The target is an AsnC family transcriptional regulator from Pseudomonadota.

Target sequence: MLDPAKVGAGLTVFARVWFKTQDAEVTLRFAEAVRRFPEVMECYLTTGECDAVLRIVTADLHSYWRFQADHLTRIPSVLSVKTDVPMETLKRSYELPVR

Starting antibody Fv, numbered sequentially along each chain: VH: EVQLVESGGGLIQPGGSLRLSCAASGLNFSRSGLSWVRQAPGKGLEWVSVINSKGRTNYADSVKGRFTISRDNSKNTLYLQMNSLRAEDTAVYYCARLYFGLDSWGQGTLVTVSS VL: DIQMTQSPSSLSASVGDRVTITCQASQDVGDSLNWYQQKPGKAPKLLIYDITKLQTGVPSRFSGSGSGTDFTFTISSLQPEDIATYYCQQDYQGIFTFGQGTRLEIK

Predicted starting complex, target first:
Amino acid sequence: MLDPAKVGAGLTVFARVWFKTQDAEVTLRFAEAVRRFPEVMECYLTTGECDAVLRIVTADLHSYWRFQADHLTRIPSVLSVKTDVPMETLKRSYELPVR
Amino acid sequence: EVQLVESGGGLIQPGGSLRLSCAASGLNFSRSGLSWVRQAPGKGLEWVSVINSKGRTNYADSVKGRFTISRDNSKNTLYLQMNSLRAEDTAVYYCARLYFGLDSWGQGTLVTVSS
Amino acid sequence: DIQMTQSPSSLSASVGDRVTITCQASQDVGDSLNWYQQKPGKAPKLLIYDITKLQTGVPSRFSGSGSGTDFTFTISSLQPEDIATYYCQQDYQGIFTFGQGTRLEIK
């Protein structure tokens, strides 16, 4: 696995997104927009307090701010965005739990 | 067919409070975004507030701290609680559905703030 | 808040004329730009959303164009029923702003 800091991808953030409305067409247009952004590693529609959660990787916090301002918040379906920056990774696993 | 009907407007003195209601039908209310927009007599449109299906809200700076938008999905009703009313709040208040743009509007209810 | 400036404030034109109204945003609003028609004594009606997209039931003589901060609304051939005030509106980042409106009259 590549070292994120060495390839300009040293910051991971989680963005919580609220949509203007909930509808299949709104969701499709949001997904189409997000797929064009290589910074977005994962995007999930959620049942919780927000409409979608994104895992976004950029070089640093300044790069993330530019990405949010220039791209994420400009998607017409977006009402608001809140950003969570991990303080520390306590666990990461790619192994599926069996049993 | 989407129908939005505002009510609760009237004459109130400065400093008073008033609650507007918007009864909605012909839409999936619980999944819809909703907005209040006002228009002072002889003036242009001014956005007031928005609420999405999960209760996330935003307000125009001119009403922040004084107005509260809310919704009751069980009654298909949008509300605007207006406190500390001022003369400049005098307007027709429209309820609108937010989809791609504000695509369905009510006919408005008049709020007059005057001594 | 993002300011929206419309030009002109009022306009007179003849039936059949091409009518153009412009709207300028104080900052880039992406595709989050809509146009509304308001006839005297009536609620506003959405004509165009996301710069260019025609709302269902709106005649094809209405169109929108532009990008970034500069947007244009066009009526290709003015009809008598188009007497109204027209508003641009941005809905970028969930804070909405209307232009001041353009009053359209027929000569």

All structures and binding effects are computed by a model rather than measured.

## Trial 1

The replacements are heavy L98F and light D31G/Y49G. Heavy L98 rests against target K20, while light D31 and Y49 graze target P76 and R29, respectively. The result is predicted to grip the target far less firmly than the starting design, which remains the running best. No reliable complex emerges. Phenylalanine may crowd K20, or the glycines may loosen the light chain.

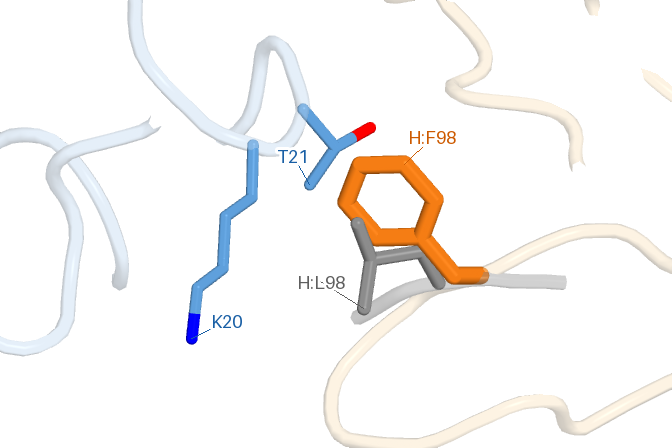
Heavy L98F beside target K20 and T21, with the old side chain gray, the new one orange and target residues blue. Here and below, any dashes link polar atoms that lie close in one sampled model; the text goes by what most predictions agree on, which may be fewer bonds.

## Trial 2

Heavy R31Y/G33Q accompanies light Y92L. Both heavy residues hydrogen-bond through their backbones to target T21, and heavy R31 also engages target Q22. Light Y92 hydrogen-bonds to target A69 and T73 and lies against T73 and R74. Computationally, the variant binds very unfavorably compared with the running best. Its placement is unresolved, possibly because a side chain at heavy 33 obstructs the close backbone approach that glycine allows.

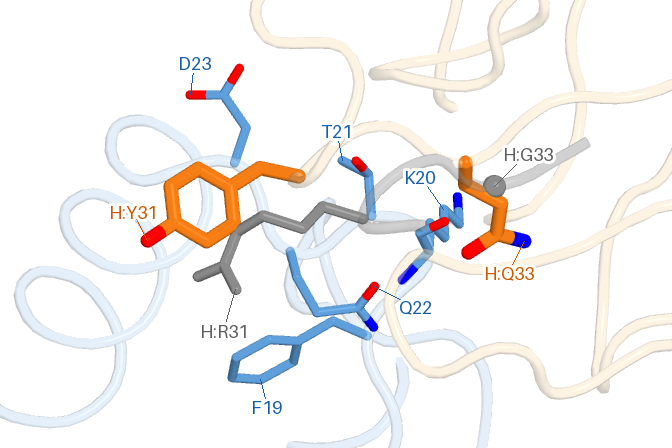
Heavy R31Y/G33Q with target residues F19 to D23.

## Trial 3

Heavy Y99R is paired with light Y92K. Heavy Y99 contacts target T21 and hydrogen-bonds to D23, and light Y92 sits by target A69, T73 and R74. The predicted effect on binding is favorable, and both replacements are carried forward. Heavy R99 forms salt bridges with target D23 and E25, whereas light K92 merely rests on target T73. Matching a positive charge to the acidic patch plausibly outweighs the lost hydrogen bonds, although neither replacement is tested alone.

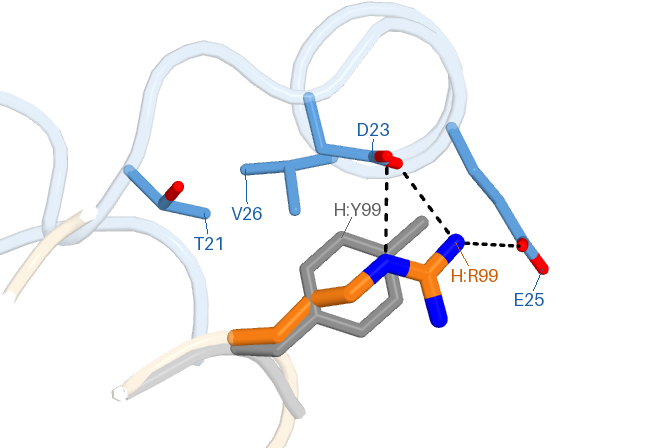
Heavy Y99R with target T21, D23, E25 and V26.

## Trial 4

This trial combines heavy N52Q with light D28S/D50E. Heavy N52 hydrogen-bonds to the target F19 backbone and touches L79. Light D28 and D50 form salt bridges with target R74 and R29, respectively. Binding-wise, the variant is predicted to be impaired. Heavy Q52 keeps its contacts and reaches target W18 and D51, and light E50 keeps its bridge, but light S28 loses hold of R74. That missing charge pair is a likely cost, along with shifted packing elsewhere.

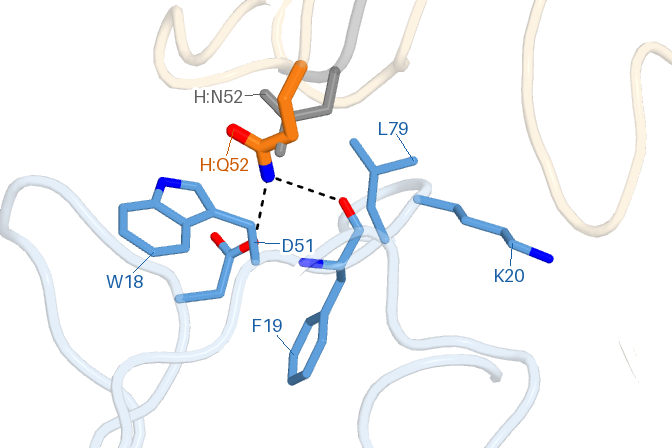
Heavy N52Q with target W18, F19, K20, D51 and L79.

## Trial 5

The replacements are heavy V50L and light L33F. Heavy V50 only brushes target L79, and light L33 has no lasting target contact. By the model's reckoning, the variant is a stronger binder and becomes the running best. Heavy L50 now packs against L79, and heavy R31, N52 and S53 gain contacts with the target's K20–D23 loop. The longer side chain probably fills a hydrophobic gap. Light F33 stays off the target, though it could contribute indirectly.

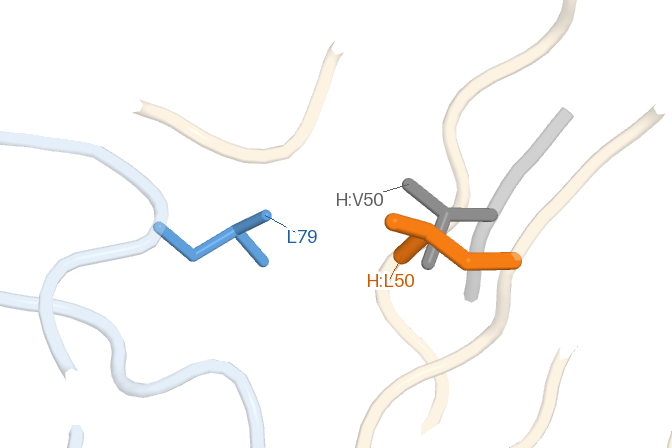
Heavy V50L beside target L79.

## Trial 6

Heavy F100S accompanies light S32T. Heavy F100 lies across target E25, V26 and R29, while light S32 skims target K20 and R74 to P76. With both in the sequence, predicted affinity is lower. Heavy S100 hydrogen-bonds to R29 and light T32 meets P76, but these seem poor compensation for the ring's broad contact with the target helix.

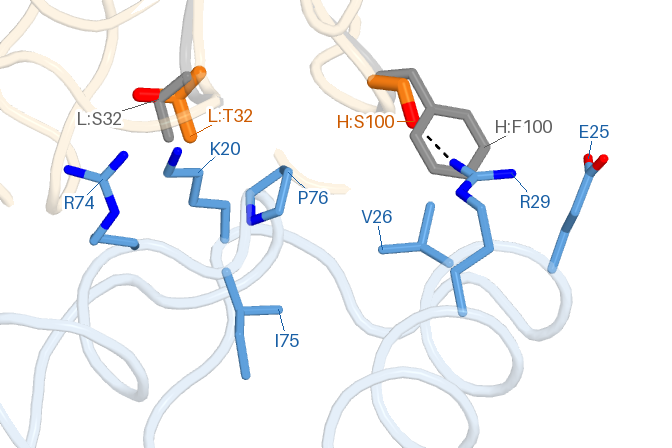
Heavy F100S and light S32T with target K20, E25, V26, R29 and R74 to P76.

## Trial 7

Heavy R31Q/G33Q is combined with light D31Y. The heavy residues bond to the target's T21–D23 stretch, and light D31 contacts target P76 and the R74 backbone. The modelled binder grips the target far less firmly than the running best. It has no dependable pose. G33Q, shared with trial 2, is again a suspect, though the other replacements also alter contacting residues.

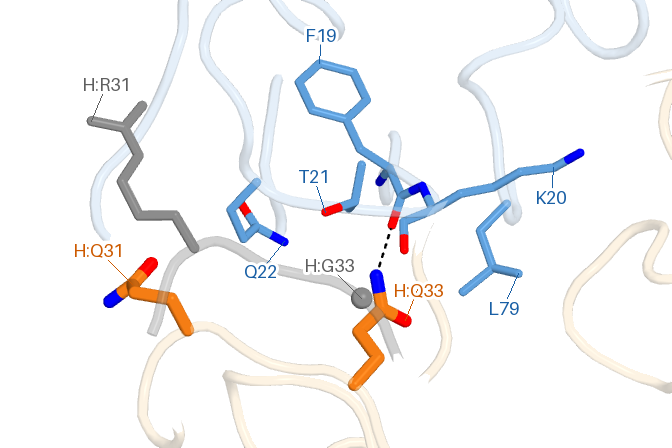
Heavy R31Q/G33Q with target F19 to Q22 and L79.

## Trial 8

Heavy F100A is paired with light D28Y. Heavy F100 covers target E25, V26 and R29, and light D28 forms a salt bridge with target R74. Computationally, this variant binds much less favorably than the running best. Heavy A100 makes no steady contact, and light Y28 leans on R74 without complementing its charge. Losing both helix packing and the salt bridge probably compounds the costs suggested by trials 4 and 6.

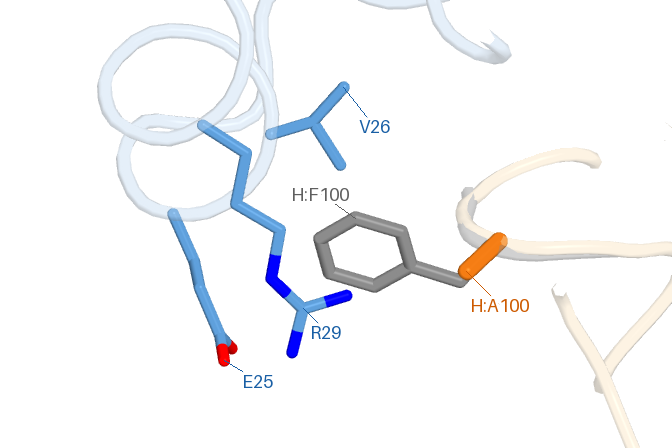
Heavy F100A with target E25, V26 and R29.

## Trial 9

The replacements are heavy K54R and light K53N. Heavy K54 hydrogen-bonds to the backbone of target T46, G48 and C50 and forms a salt bridge with D51. Light K53 lies against the like-charged target R29. The predicted effect is essentially null, and the running best stands. Heavy R54 preserves the lysine's bonds, suggesting that either cation suits this site. Light N53 removes a possible repulsion but also most of the contact with R29.

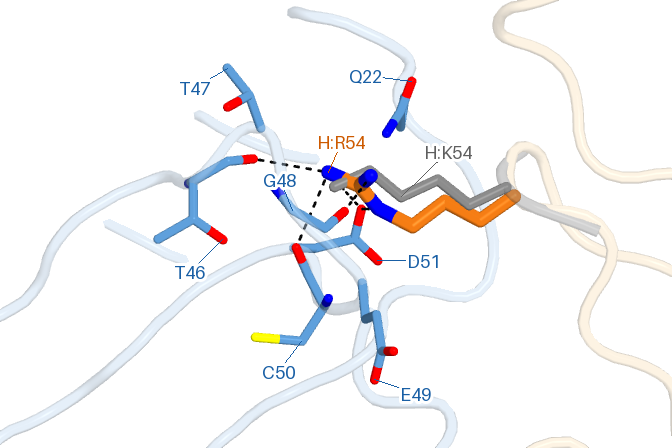
Heavy K54R with target Q22 and T46 to D51.

## Trial 10

Heavy G33Q/L98I alters the residues that hydrogen-bond to target T21 and pack against target K20, respectively. Predicted binding is severely impaired. The model cannot place the variant with confidence. Glutamine may again crowd the target loop, and isoleucine, branched nearer its backbone, may fit less well than leucine.

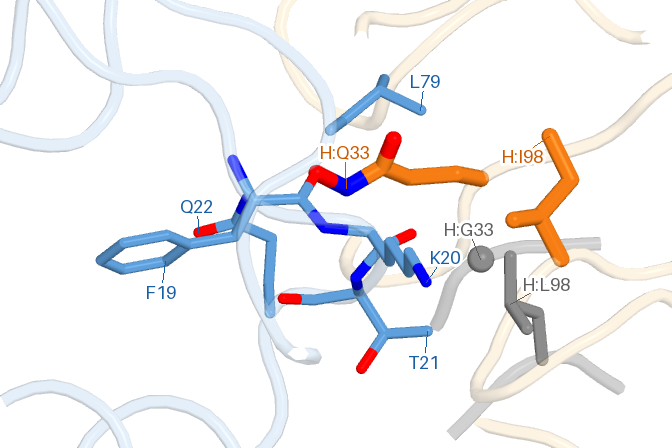
Heavy G33Q/L98I with target F19 to Q22 and L79.

## Trial 11

Heavy G33Y accompanies light S32G. Heavy G33 bonds to target T21, and light S32 has only glancing contacts around target K20 and P76. By the model's reckoning, this is a far weaker binder than the running best. No credible pose results. Because the serine touches so little, tyrosine's bulk at heavy 33 is the likelier cause.

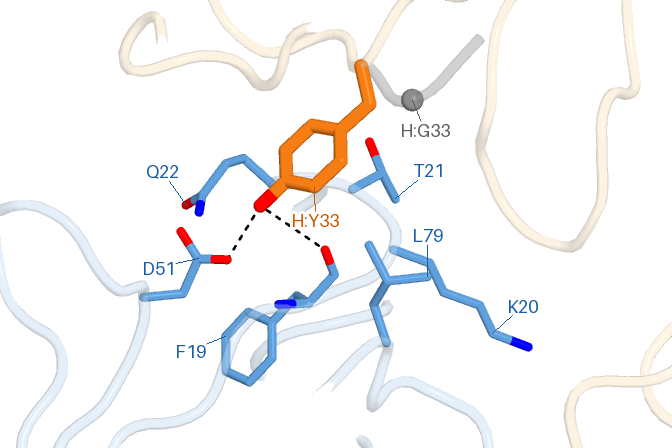
Heavy G33Y with target F19 to Q22, D51 and L79.

## Trial 12

In heavy R31T/L98K, the original arginine bonds along target T21 to D23, and the leucine rests on target K20. Once these replacements are made, expected affinity is much lower. The complex is unresolved. Lysine could repel K20, and the short threonine may lose the arginine's packing on Q22.

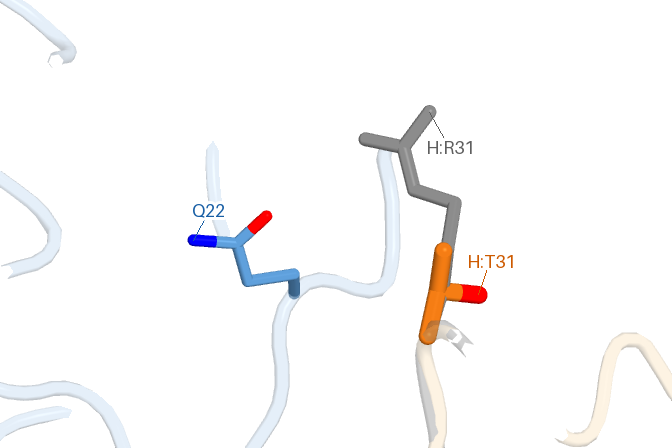
Heavy R31T overlaid on the earlier design's pose, beside target Q22.

## Trial 13

Heavy N52W/R56H is combined with light G30Y. Heavy N52 contacts target F19, K20 and L79, heavy R56 lies on target W18 and L79 near K82, and light G30 grazes target R74. The resulting binder is predicted to grip far less firmly than the running best. With no trustworthy pose, the cause is uncertain, but the added rings may overfill the interface.

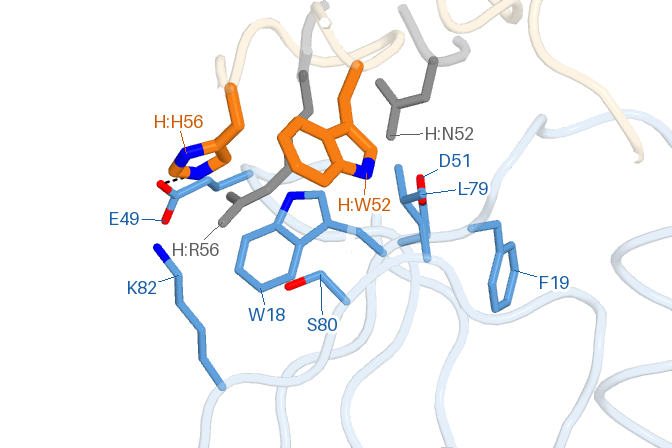
Heavy N52W/R56H with target W18, F19, E49, D51, L79, S80 and K82.

## Trial 14

Heavy N58M/F100L accompanies light D50Q. Heavy N58 brushes target L79, and heavy F100 covers target E25, V26 and R29. Light D50 rests on target P76, no longer bridging to R29. Computationally, the variant binds favorably compared with the running best, and all three replacements are kept. Heavy L100 packs on V26 and P76, light Q50 stays on P76, and heavy M58 remains peripheral. Unlike serine or alanine, leucine appears large and hydrophobic enough for this site, though its contribution is not isolated.

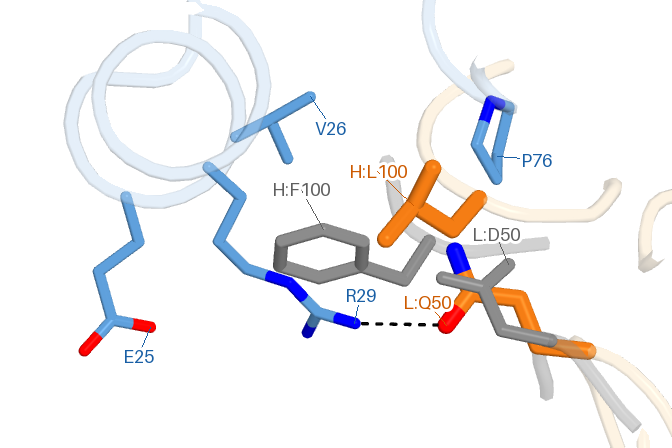
Heavy F100L and light D50Q with target E25, V26, R29 and P76.

## Trial 15

The replacements are heavy G33E/K54R/R56Q. Heavy G33 now only skims target K20 and T21, heavy K54 bonds to the target's T46–D51 segment, and heavy R56 contacts target W18, L79 and S80. The predicted effect is strongly unfavorable, and the running best is unchanged. No confident complex forms. Since K54R is tolerated in trial 9, crowding at heavy 33 or lost packing at heavy 56 is more suspect.

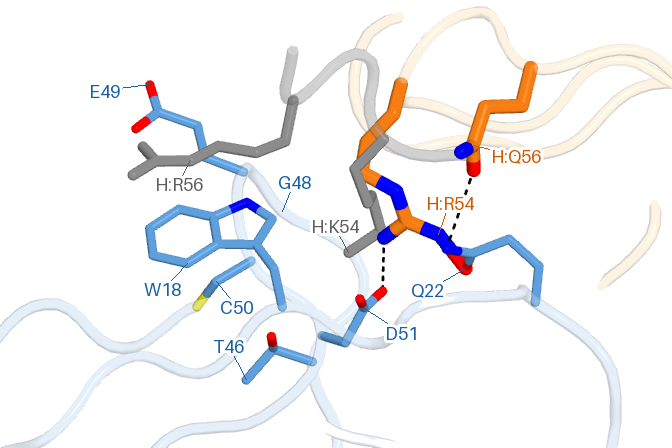
Heavy K54R/R56Q with target W18, Q22, T46 and G48 to D51.

## Final design and target preferences

The best design, from trial 14, carries heavy V50L/N58M/Y99R/F100L and light L33F/D50Q/Y92K. It has a confidently modelled interface and is predicted to bind far better than the start.

Final sequence: VH: EVQLVESGGGLIQPGGSLRLSCAASGLNFSRSGLSWVRQAPGKGLEWVSLINSKGRTMYADSVKGRFTISRDNSKNTLYLQMNSLRAEDTAVYYCARLRLGLDSWGQGTLVTVSS VL: DIQMTQSPSSLSASVGDRVTITCQASQDVGDSFNWYQQKPGKAPKLLIYQITKLQTGVPSRFSGSGSGTDFTFTISSLQPEDIATYYCQQDKQGIFTFGQGTRLEIK

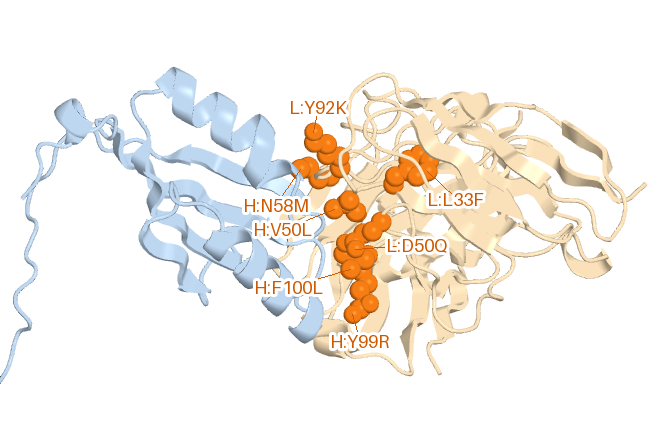
The final complex, with the target pale blue, the binder pale orange and side chains differing from the start as orange spheres.

The predictions favor complementary charges: lysine or arginine at heavy 54 for target D51 and the neighboring backbone, arginine at heavy 99 for target D23 and E25, and aspartate at light 28 for target R74. They also favor hydrophobic packing, with leucine at heavy 50 against target L79 and at heavy 100 against target V26 and P76.

The target's F19–Q22 stretch appears to need a close fit, supplied by heavy R31, G33, N52, S53 and L98 and light D91, while heavy R56 covers target W18 and L79. The predictions argue against a small residue at heavy 100, a neutral one at light 28, any enlargement of heavy G33, and replacement of heavy R31, N52, R56 or L98. Because every trial combines replacements, these individual preferences remain inferences.